The target is a Thoeris anti-defense 2-like domain-containing protein, or possibly one domain of it: MNFGKAIEKLKQGYKVKRAGWNGKGIFIALKKASKDEAMTHDYIYIDTTGLQTTNSDAPLDRVPWLASQTDMLSEDWELV

The starting binder is a 112-residue nanobody: EVQLVESGGGLVQAGGSLRLSCVASGITLEDQLVAWYRQPPGNERDWVATIYYGMISYADSVKGRFTVSRDNAKNTLYLQMNSLEPEDTATYYCWDLFGQIWGQGTLVTVSS

Predicted starting complex, target first:
Amino acid sequence: MNFGKAIEKLKQGYKVKRAGWNGKGIFIALKKASKDEAMTHDYIYIDTTGLQTTNSDAPLDRVPWLASQTDMLSEDWELV
Amino acid sequence: EVQLVESGGGLVQAGGSLRLSCVASGITLEDQLVAWYRQPPGNERDWVATIYYGMISYADSVKGRFTVSRDNAKNTLYLQMNSLEPEDTATYYCWDLFGQIWGQGTLVTVSS
Repeated sequence: MNFGKAIEKLKQGYKVKRAGWNGKGIFIALKKASKDEAMTHDYIYIDTTGLQTTNSDAPLDRVPWLASQTDMLSEDWELV
Repeated sequence: EVQLVESGGGLVQAGGSLRLSCVASGITLEDQLVAWYRQPPGNERDWVATIYYGMISYADSVKGRFTVSRDNAKNTLYLQMNSLEPEDTATYYCWDLFGQIWGQGTLVTVSS
């Protein structure tokens, strides 16, 4: 799917990834703002905590996701 | 297709400085999650630092001495190493998370 459709899926609560990402378990997701969290607005984050990798010391985390030009123009987005 | 190539290693005396480079081809580093690792002789590979856009983190052992930077025009990641100690002696590698790929490494030797 294209990036526009990927954004629609994120707003519906789905997790999405690029097929071109070589690691299984990487995805982006939308986090709804809530009164119990520091963030006051919705945001998209990347989650690498479930990455299947041979690097036993990989930096696995959840961080705010920044869309690149490559990401926005890509058509290889898929549901997780 | 995707390659990472480290350079800038060498012999340096304790208290000295070196700047390592990681040049990427087949990918644009600006949108990658890239990390520096080091492997001391006869030991396991240890995490050193990570960069993702403007988010940078360091291992406690190198905080305040090592600095990561990126030059997007040259598609190059840098590791500036200051106040080097003999314990910093290692082969240094860059690693890309999205590509699941390692560089071949550059050797740093810190003499006392």

Numbering runs sequentially along each chain, without an antibody scheme. All structures and outcomes here are computed, and real binding may differ.

The site is mostly loops, with a few strand and helix residues. The binder's CDR3 loop sets Leu97 and Phe98 against a hydrophobic patch formed by the target's Trp21, Ile26, Ile46, Thr48 and Leu51. Binder Trp95 and framework Tyr37 meet the target loop from Asn55 to Pro59. CDR2 lies against target Ile46, Val63 and Leu66, while CDR1 reaches target Ser68.

## Mutant 1: positions 31, 52 and 97

Bottom line on Asp31→Val, Tyr52→Arg and Leu97→Glu: poorer predicted binding, with no reliable pose. Asp31 hydrogen-bonds to target Ser68, which valine's side chain cannot do. Tyr52 and Leu97 both touch largely nonpolar target surface, where burying a charge is probably costly. The starting design remains the current lead.

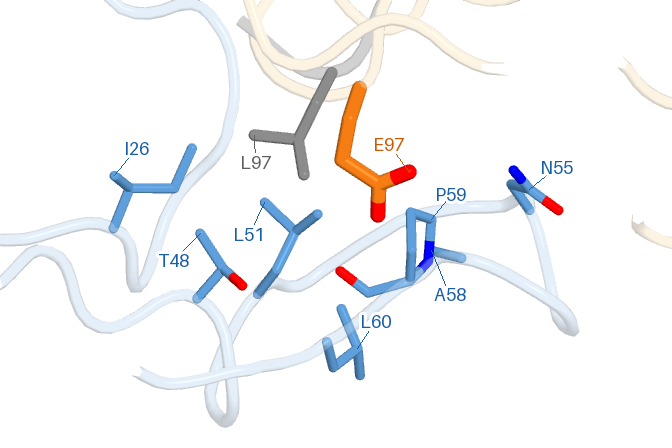
Leu97→Glu laid onto the earlier pose near target Ile26, Thr48 and Leu51, with the old side chain gray, the new one orange and target residues blue. In every panel, a dashed line is a polar contact in that particular model; the description keeps to bonds found in a majority of the models.

## Mutant 2: positions 30, 33 and 52

Once Glu30→Asp, Leu33→Ile and Tyr52→Val are made, the modelled interaction is strengthened. Asp30 now grazes target Ser68 to Thr70, and Ile33 brushes target Pro59 as leucine did.

Val52 gives up most of tyrosine's packing on target Ile46 and Val63, but binder Tyr53 picks up both. The smaller residue may make room for its neighbor, though hydrogen bonds to target Asp57 and Leu66 are lost and no replacement can be credited alone. All three carry forward.

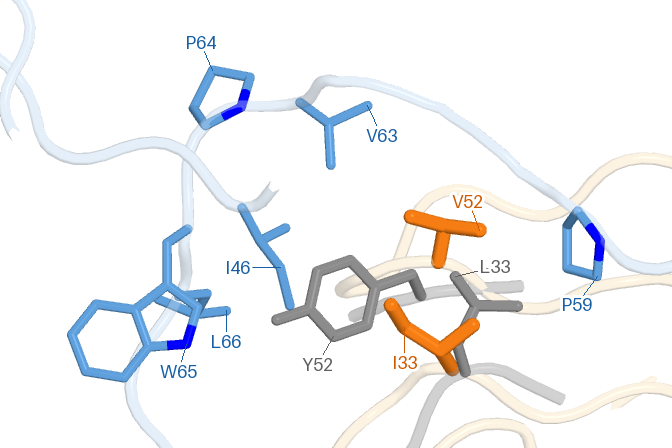
Tyr52→Val and Leu33→Ile near target Ile46, Pro59 and Val63.

## Mutant 3: positions 52 and 97

Basically, Val52→Ser with Leu97→Gln pushes predicted binding sharply downward, leaving no dependable pose. Val52 only skims target Val63, whereas Leu97 nestles against target Ile26, Thr48 and Leu51. A polar amide in that greasy spot seems the likelier problem. Neither replacement is kept.

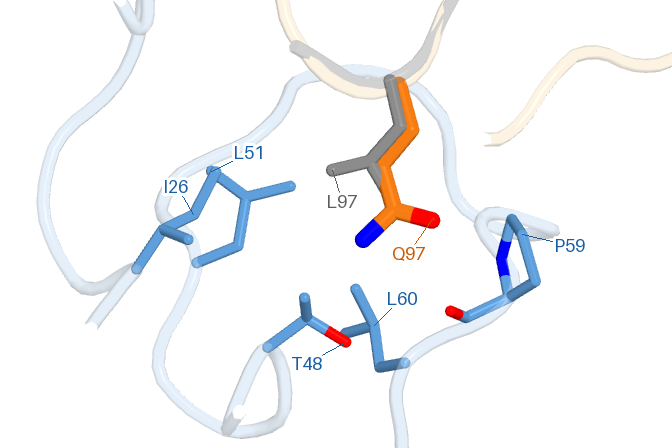
Leu97→Gln laid onto the earlier pose beside target Ile26, Thr48 and Leu51.

## Mutant 4: position 97

Bottom line on Leu97→Pro: weaker expected binding. Proline keeps none of leucine's steady contacts, and the nanobody shifts. Binder Gln32 finds hydrogen bonds to the target backbone at Gly20 and Asn22, but binder Tyr37 lets go of target Asp57.

This lone replacement suggests that Leu97 helps anchor the pose, though proline also constrains the backbone. Leucine stays.

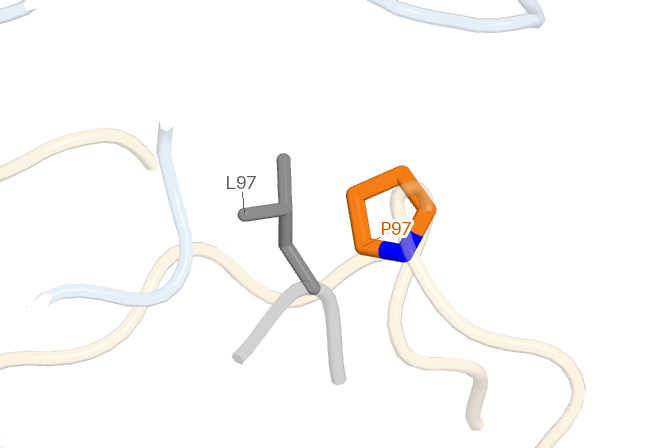
Leu97→Pro, with the old binder laid onto the new pose and no target residue near enough to draw.

## Mutant 5: positions 53, 97 and 98

With Tyr53→Trp, Leu97→Gly and Phe98→Tyr in place, the predicted interaction is badly undermined and its geometry uncertain. Glycine removes the side chain that meets target Leu51. Tyrosine adds a hydroxyl to the ring lying against target Trp21, Ile26 and Ile46, and tryptophan may crowd target Trp65 and Leu66. The current lead stands.

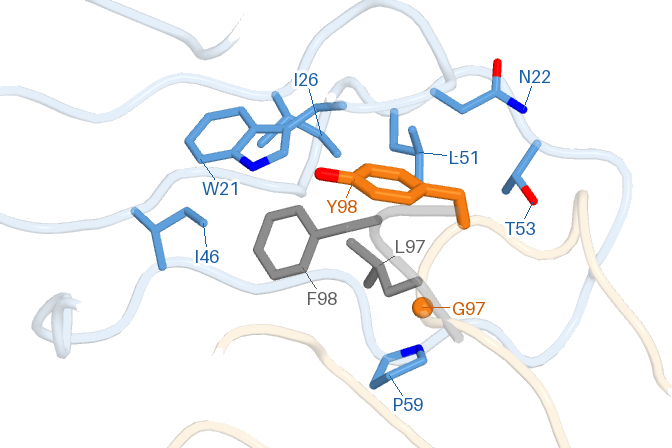
Phe98→Tyr and Leu97→Gly laid onto the earlier pose near target Trp21, Ile26, Ile46 and Leu51.

## Mutant 6: positions 31 and 98

Basically, Asp31→Arg plus Phe98→Tyr sends computed binding far downward, without a trustworthy pose. Asp31 makes only a glancing contact with target Ser68 in the current lead, so suspicion falls on the new hydroxyl at 98. Burying it without a hydrogen-bond partner would be costly, although arginine could also contribute. Both are dropped.

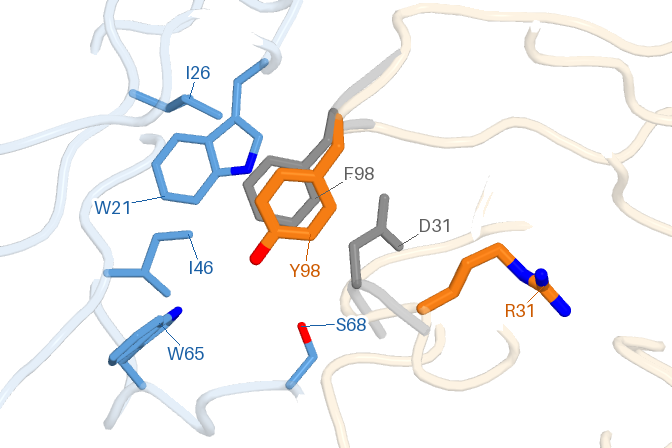
Phe98→Tyr and Asp31→Arg with target Trp21, Ile26, Ile46 and Ser68.

## Mutant 7: positions 33, 97 and 98

Bottom line on Ile33→Met, Leu97→Ile and Phe98→Tyr: much poorer predicted binding, and no convincing placement. These look like mild replacements, and Ile33 hardly reaches target Pro59. But isoleucine branches closer to the backbone than leucine, so both CDR3 residues on the hydrophobic patch change shape. The fit there may be exacting, and the current lead is retained.

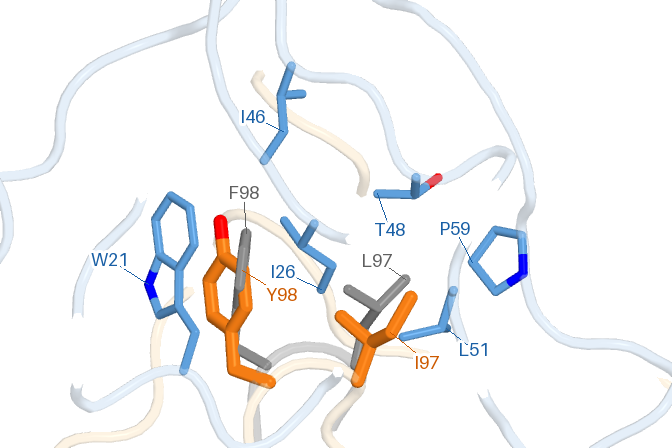
Phe98→Tyr and Leu97→Ile beside target Trp21, Ile26, Ile46 and Leu51.

## Mutant 8: positions 31, 95 and 98

Once Asp31→Leu, Trp95→Asp and Phe98→Trp are made, the modelled interaction is severely weakened and no clear pose emerges. Position 31 has little contact to lose. Trp95, however, spreads over target Asn55, Ala58 and Pro59, which a small, charged aspartate cannot cover. The larger ring at 98 may also overfill its space. None of these is kept.

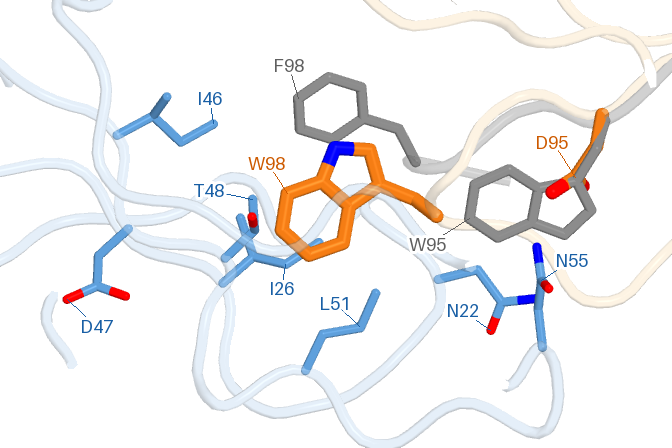
Phe98→Trp and Trp95→Asp laid onto the earlier pose near target Ile26, Ile46, Leu51 and Asn55.

## Mutant 9: position 52

Basically, Val52→Met pushes predicted binding upward. Where valine just grazes target Val63, methionine packs against both Val63 and Asp61. Its long, flexible side chain seems to span a gap that valine leaves open.

Nearby, binder Met55 takes over from Tyr53 on target Val63, and Tyr53 gains a hydrogen bond to target Trp65. Met52 joins the current lead.

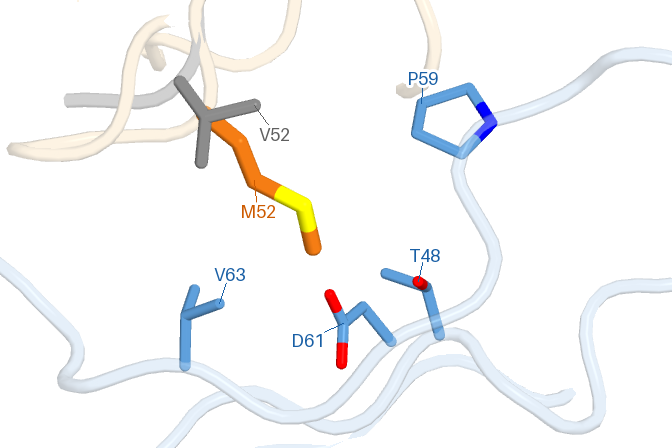
Val52→Met among target Thr48, Pro59, Asp61 and Val63.

## Mutant 10: positions 28, 98 and 99

Bottom line on Thr28→Ala, Phe98→Tyr and Gly99→Asp: far weaker expected binding, with the pose unresolved. Thr28 is only at the fringe of target Thr70. The backbones of Phe98 and Gly99 both hydrogen-bond to target Asn22, and the replacements could disturb that arrangement. Tyr98 is again a suspect, though never tested alone. The current lead holds.

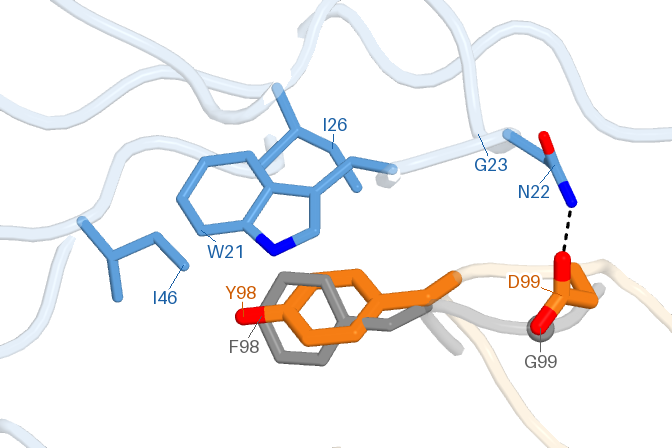
Phe98→Tyr and Gly99→Asp beside target Trp21, Asn22, Gly23 and Ile26.

## Mutant 11: positions 53, 95 and 99

After Tyr53→His, Trp95→Leu and Gly99→Ala, the predicted interaction is greatly undermined, and the binder has no credible placement. All three positions touch the target: Tyr53 at Ile46, Trp65 and Leu66, Trp95 around Pro59, and Gly99 at Asn22. Leucine is hydrophobic but lacks tryptophan's broad, flat face, which is one possible cause. The mutant is set aside.

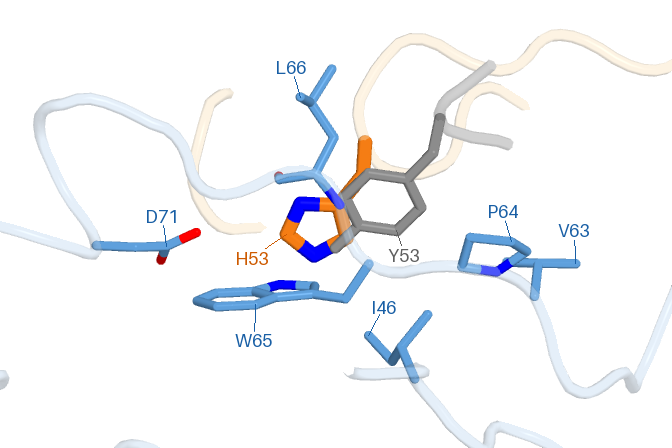
Tyr53→His near target Ile46, Val63, Trp65 and Leu66.

## Mutant 12: positions 33 and 95

Basically, Ile33→Val with Trp95→Ser drives modelled binding steeply downward, and no reliable pose remains. Both original residues pack against target Pro59 in the current lead. Valine trims just one carbon, while serine removes an entire ring system, so the loss of Trp95 probably matters more. Neither carries forward.

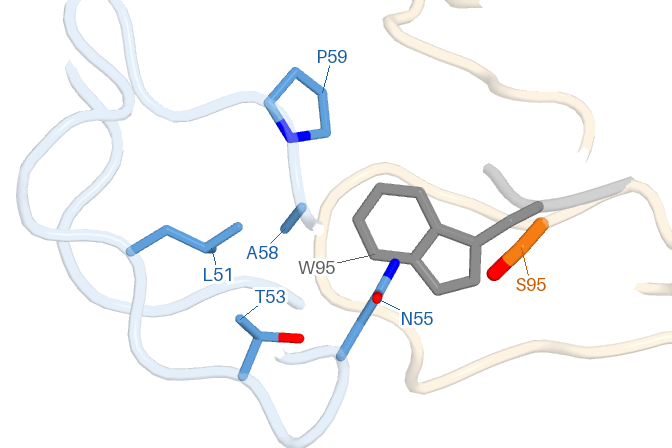
Trp95→Ser laid onto the earlier pose beside target Asn55, Ala58 and Pro59.

## Mutant 13: positions 30, 53 and 55

Bottom line on Asp30→Ala, Tyr53→Asn and Met55→Leu: poorer predicted binding. Asn53 still meets target Leu66 but loses tyrosine's contacts with target Ile46 and Trp65. Leu55 only brushes target Val63, and Ala30 makes no lasting contact. Binder Asp31 gains a hydrogen bond to target Thr70, apparently too little to offset the thinner packing. The current lead is unchanged.

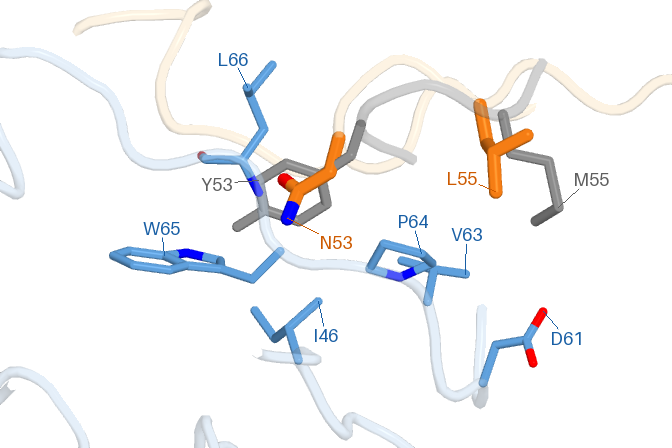
Tyr53→Asn and Met55→Leu near target Ile46, Val63, Trp65 and Leu66.

## Mutant 14: positions 31, 53 and 54

Once Asp31→Phe, Tyr53→His and Gly54→Ala are made, the computed interaction is strengthened. His53 packs on target Val63, Trp65 and Leu66 and hydrogen-bonds to the Leu66 backbone. Histidine can evidently fit here, which points toward the other replacements in mutant 11.

Phe31 makes no steady contact, and Ala54 skims target Leu66 as glycine did. Losing Asp31 removes a like charge near target Asp71, but binder Asp30 now sits near that charge while hydrogen-bonding to target Ser68, so reduced repulsion is a doubtful explanation. The trio enters the current lead together.

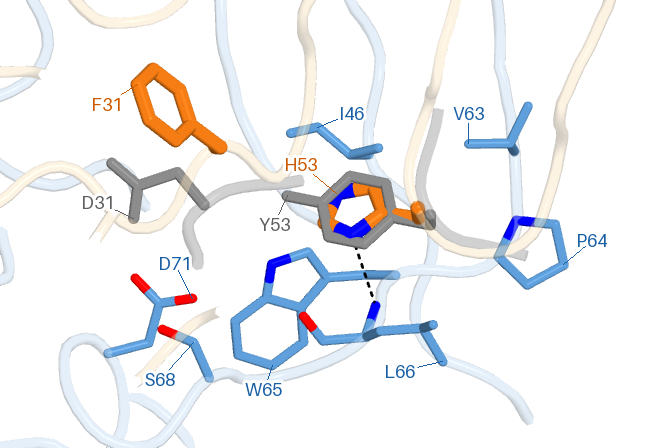
Tyr53→His and Asp31→Phe with target Val63, Trp65, Leu66, Ser68 and Asp71.

## Mutant 15: positions 27 and 99

Basically, Ile27→Gln plus Gly99→Glu moves expected binding upward. Position 27 has no steady target contact before or after. Gly99 only grazes target Asn22 in the current lead, whereas Glu99 hydrogen-bonds to it through both backbone and side chain.

Binder Phe98 also gains a backbone hydrogen bond to target Gly23, and binder Asp30 gains a hydrogen bond to target Thr70. Glutamate plausibly secures the polar rim of the hydrophobic patch, though it is not tested alone. Both replacements are kept.

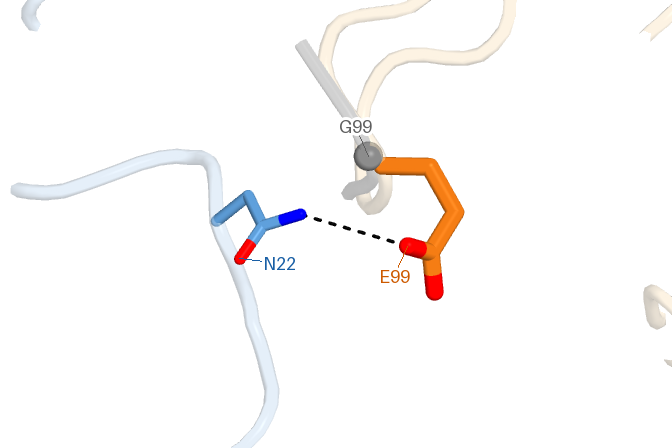
Gly99→Glu beside target Asn22.

## Mutant 16: positions 52 and 97

Bottom line on Met52→Phe and Leu97→Gly: much weaker predicted binding, with no dependable pose. Met52 lies among target Thr48, Asp61 and Val63, where a rigid ring may fit less easily. Tyrosine does occupy this position in the starting design, however, so stripping Leu97 from target Ile26, Thr48, Leu51 and Pro59 is the stronger suspect. Both are discarded.

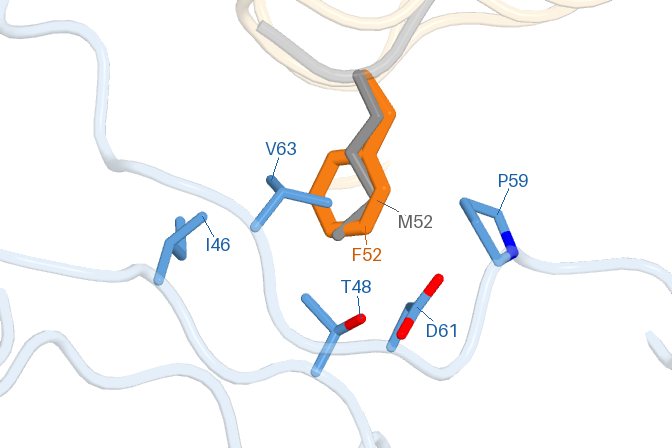
Met52→Phe among target Ile46, Thr48, Asp61 and Val63.

## Mutant 17: positions 53, 97 and 98

With His53→Lys, Leu97→Ala and Phe98→Tyr made, the modelled interaction is heavily undermined and the pose is in doubt. Lysine trades the ring beside target Val63, Trp65 and Leu66 for a charged chain. Alanine likely falls short of leucine's contacts, and tyrosine again brings a hydroxyl to the hydrophobic patch. The current lead stays.

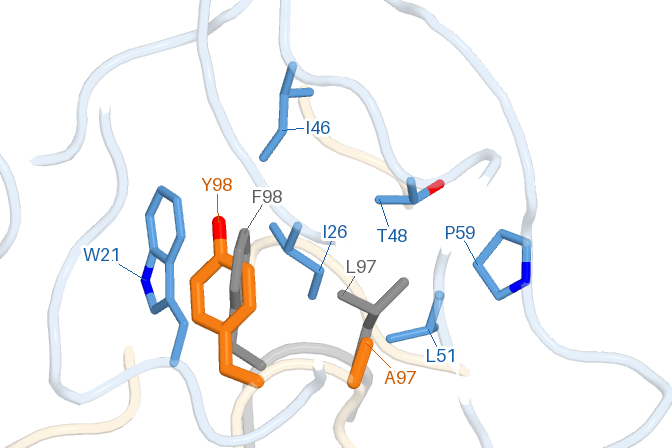
Phe98→Tyr and Leu97→Ala near target Trp21, Ile26, Ile46 and Leu51.

## What this target wants

The best design overall is mutant 15, predicted to bind far better than the start and with a confidently modelled interface: EVQLVESGGGLVQAGGSLRLSCVASGQTLDFQIVAWYRQPPGNERDWVATIMHAMISYADSVKGRFTVSRDNAKNTLYLQMNSLEPEDTATYYCWDLFEQIWGQGTLVTVSS

It carries Ile27→Gln, Glu30→Asp, Asp31→Phe, Leu33→Ile, Tyr52→Met, Tyr53→His, Gly54→Ala and Gly99→Glu.

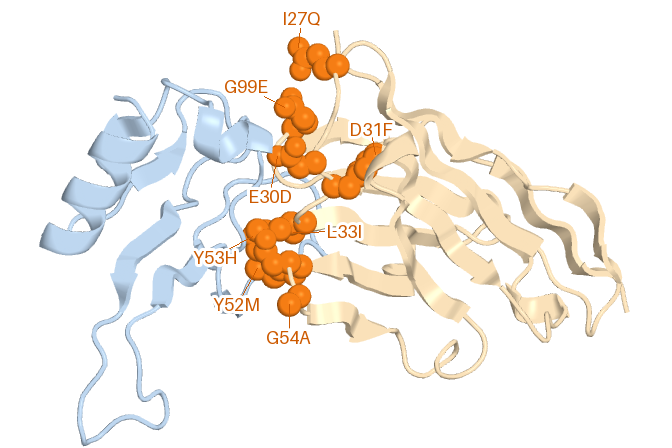
The whole final complex, with the target pale blue, the binder pale orange and side chains that differ from the start as orange spheres.

The predictions favor keeping the binder's hydrophobic CDR3 core: broad Trp95 over the target's Asn55 to Pro59 loop, Leu97 against target Ile26, Thr48 and Leu51, and Phe98 against target Trp21, Ile26 and Ile46. Every mutant that alters one of them fares worse, although only Leu97 is ever replaced alone.

In CDR2, they favor flexible, nonpolar methionine at 52, the one gain traced to a single replacement. A ring at 53, histidine or tyrosine, suits target Trp65 and Leu66, with binder Met55 covering target Val63.

Around the rim, the predictions favor hydrogen-bonding side chains: binder Glu99 to target Asn22, Gln100 to target Thr53, Asp30 to target Ser68 and Thr70, and Tyr37 to target Asn55 and Asp57. They argue against shrinking the core, putting charged or polar groups into it, or assuming that a near match such as tyrosine for Phe98 is safe.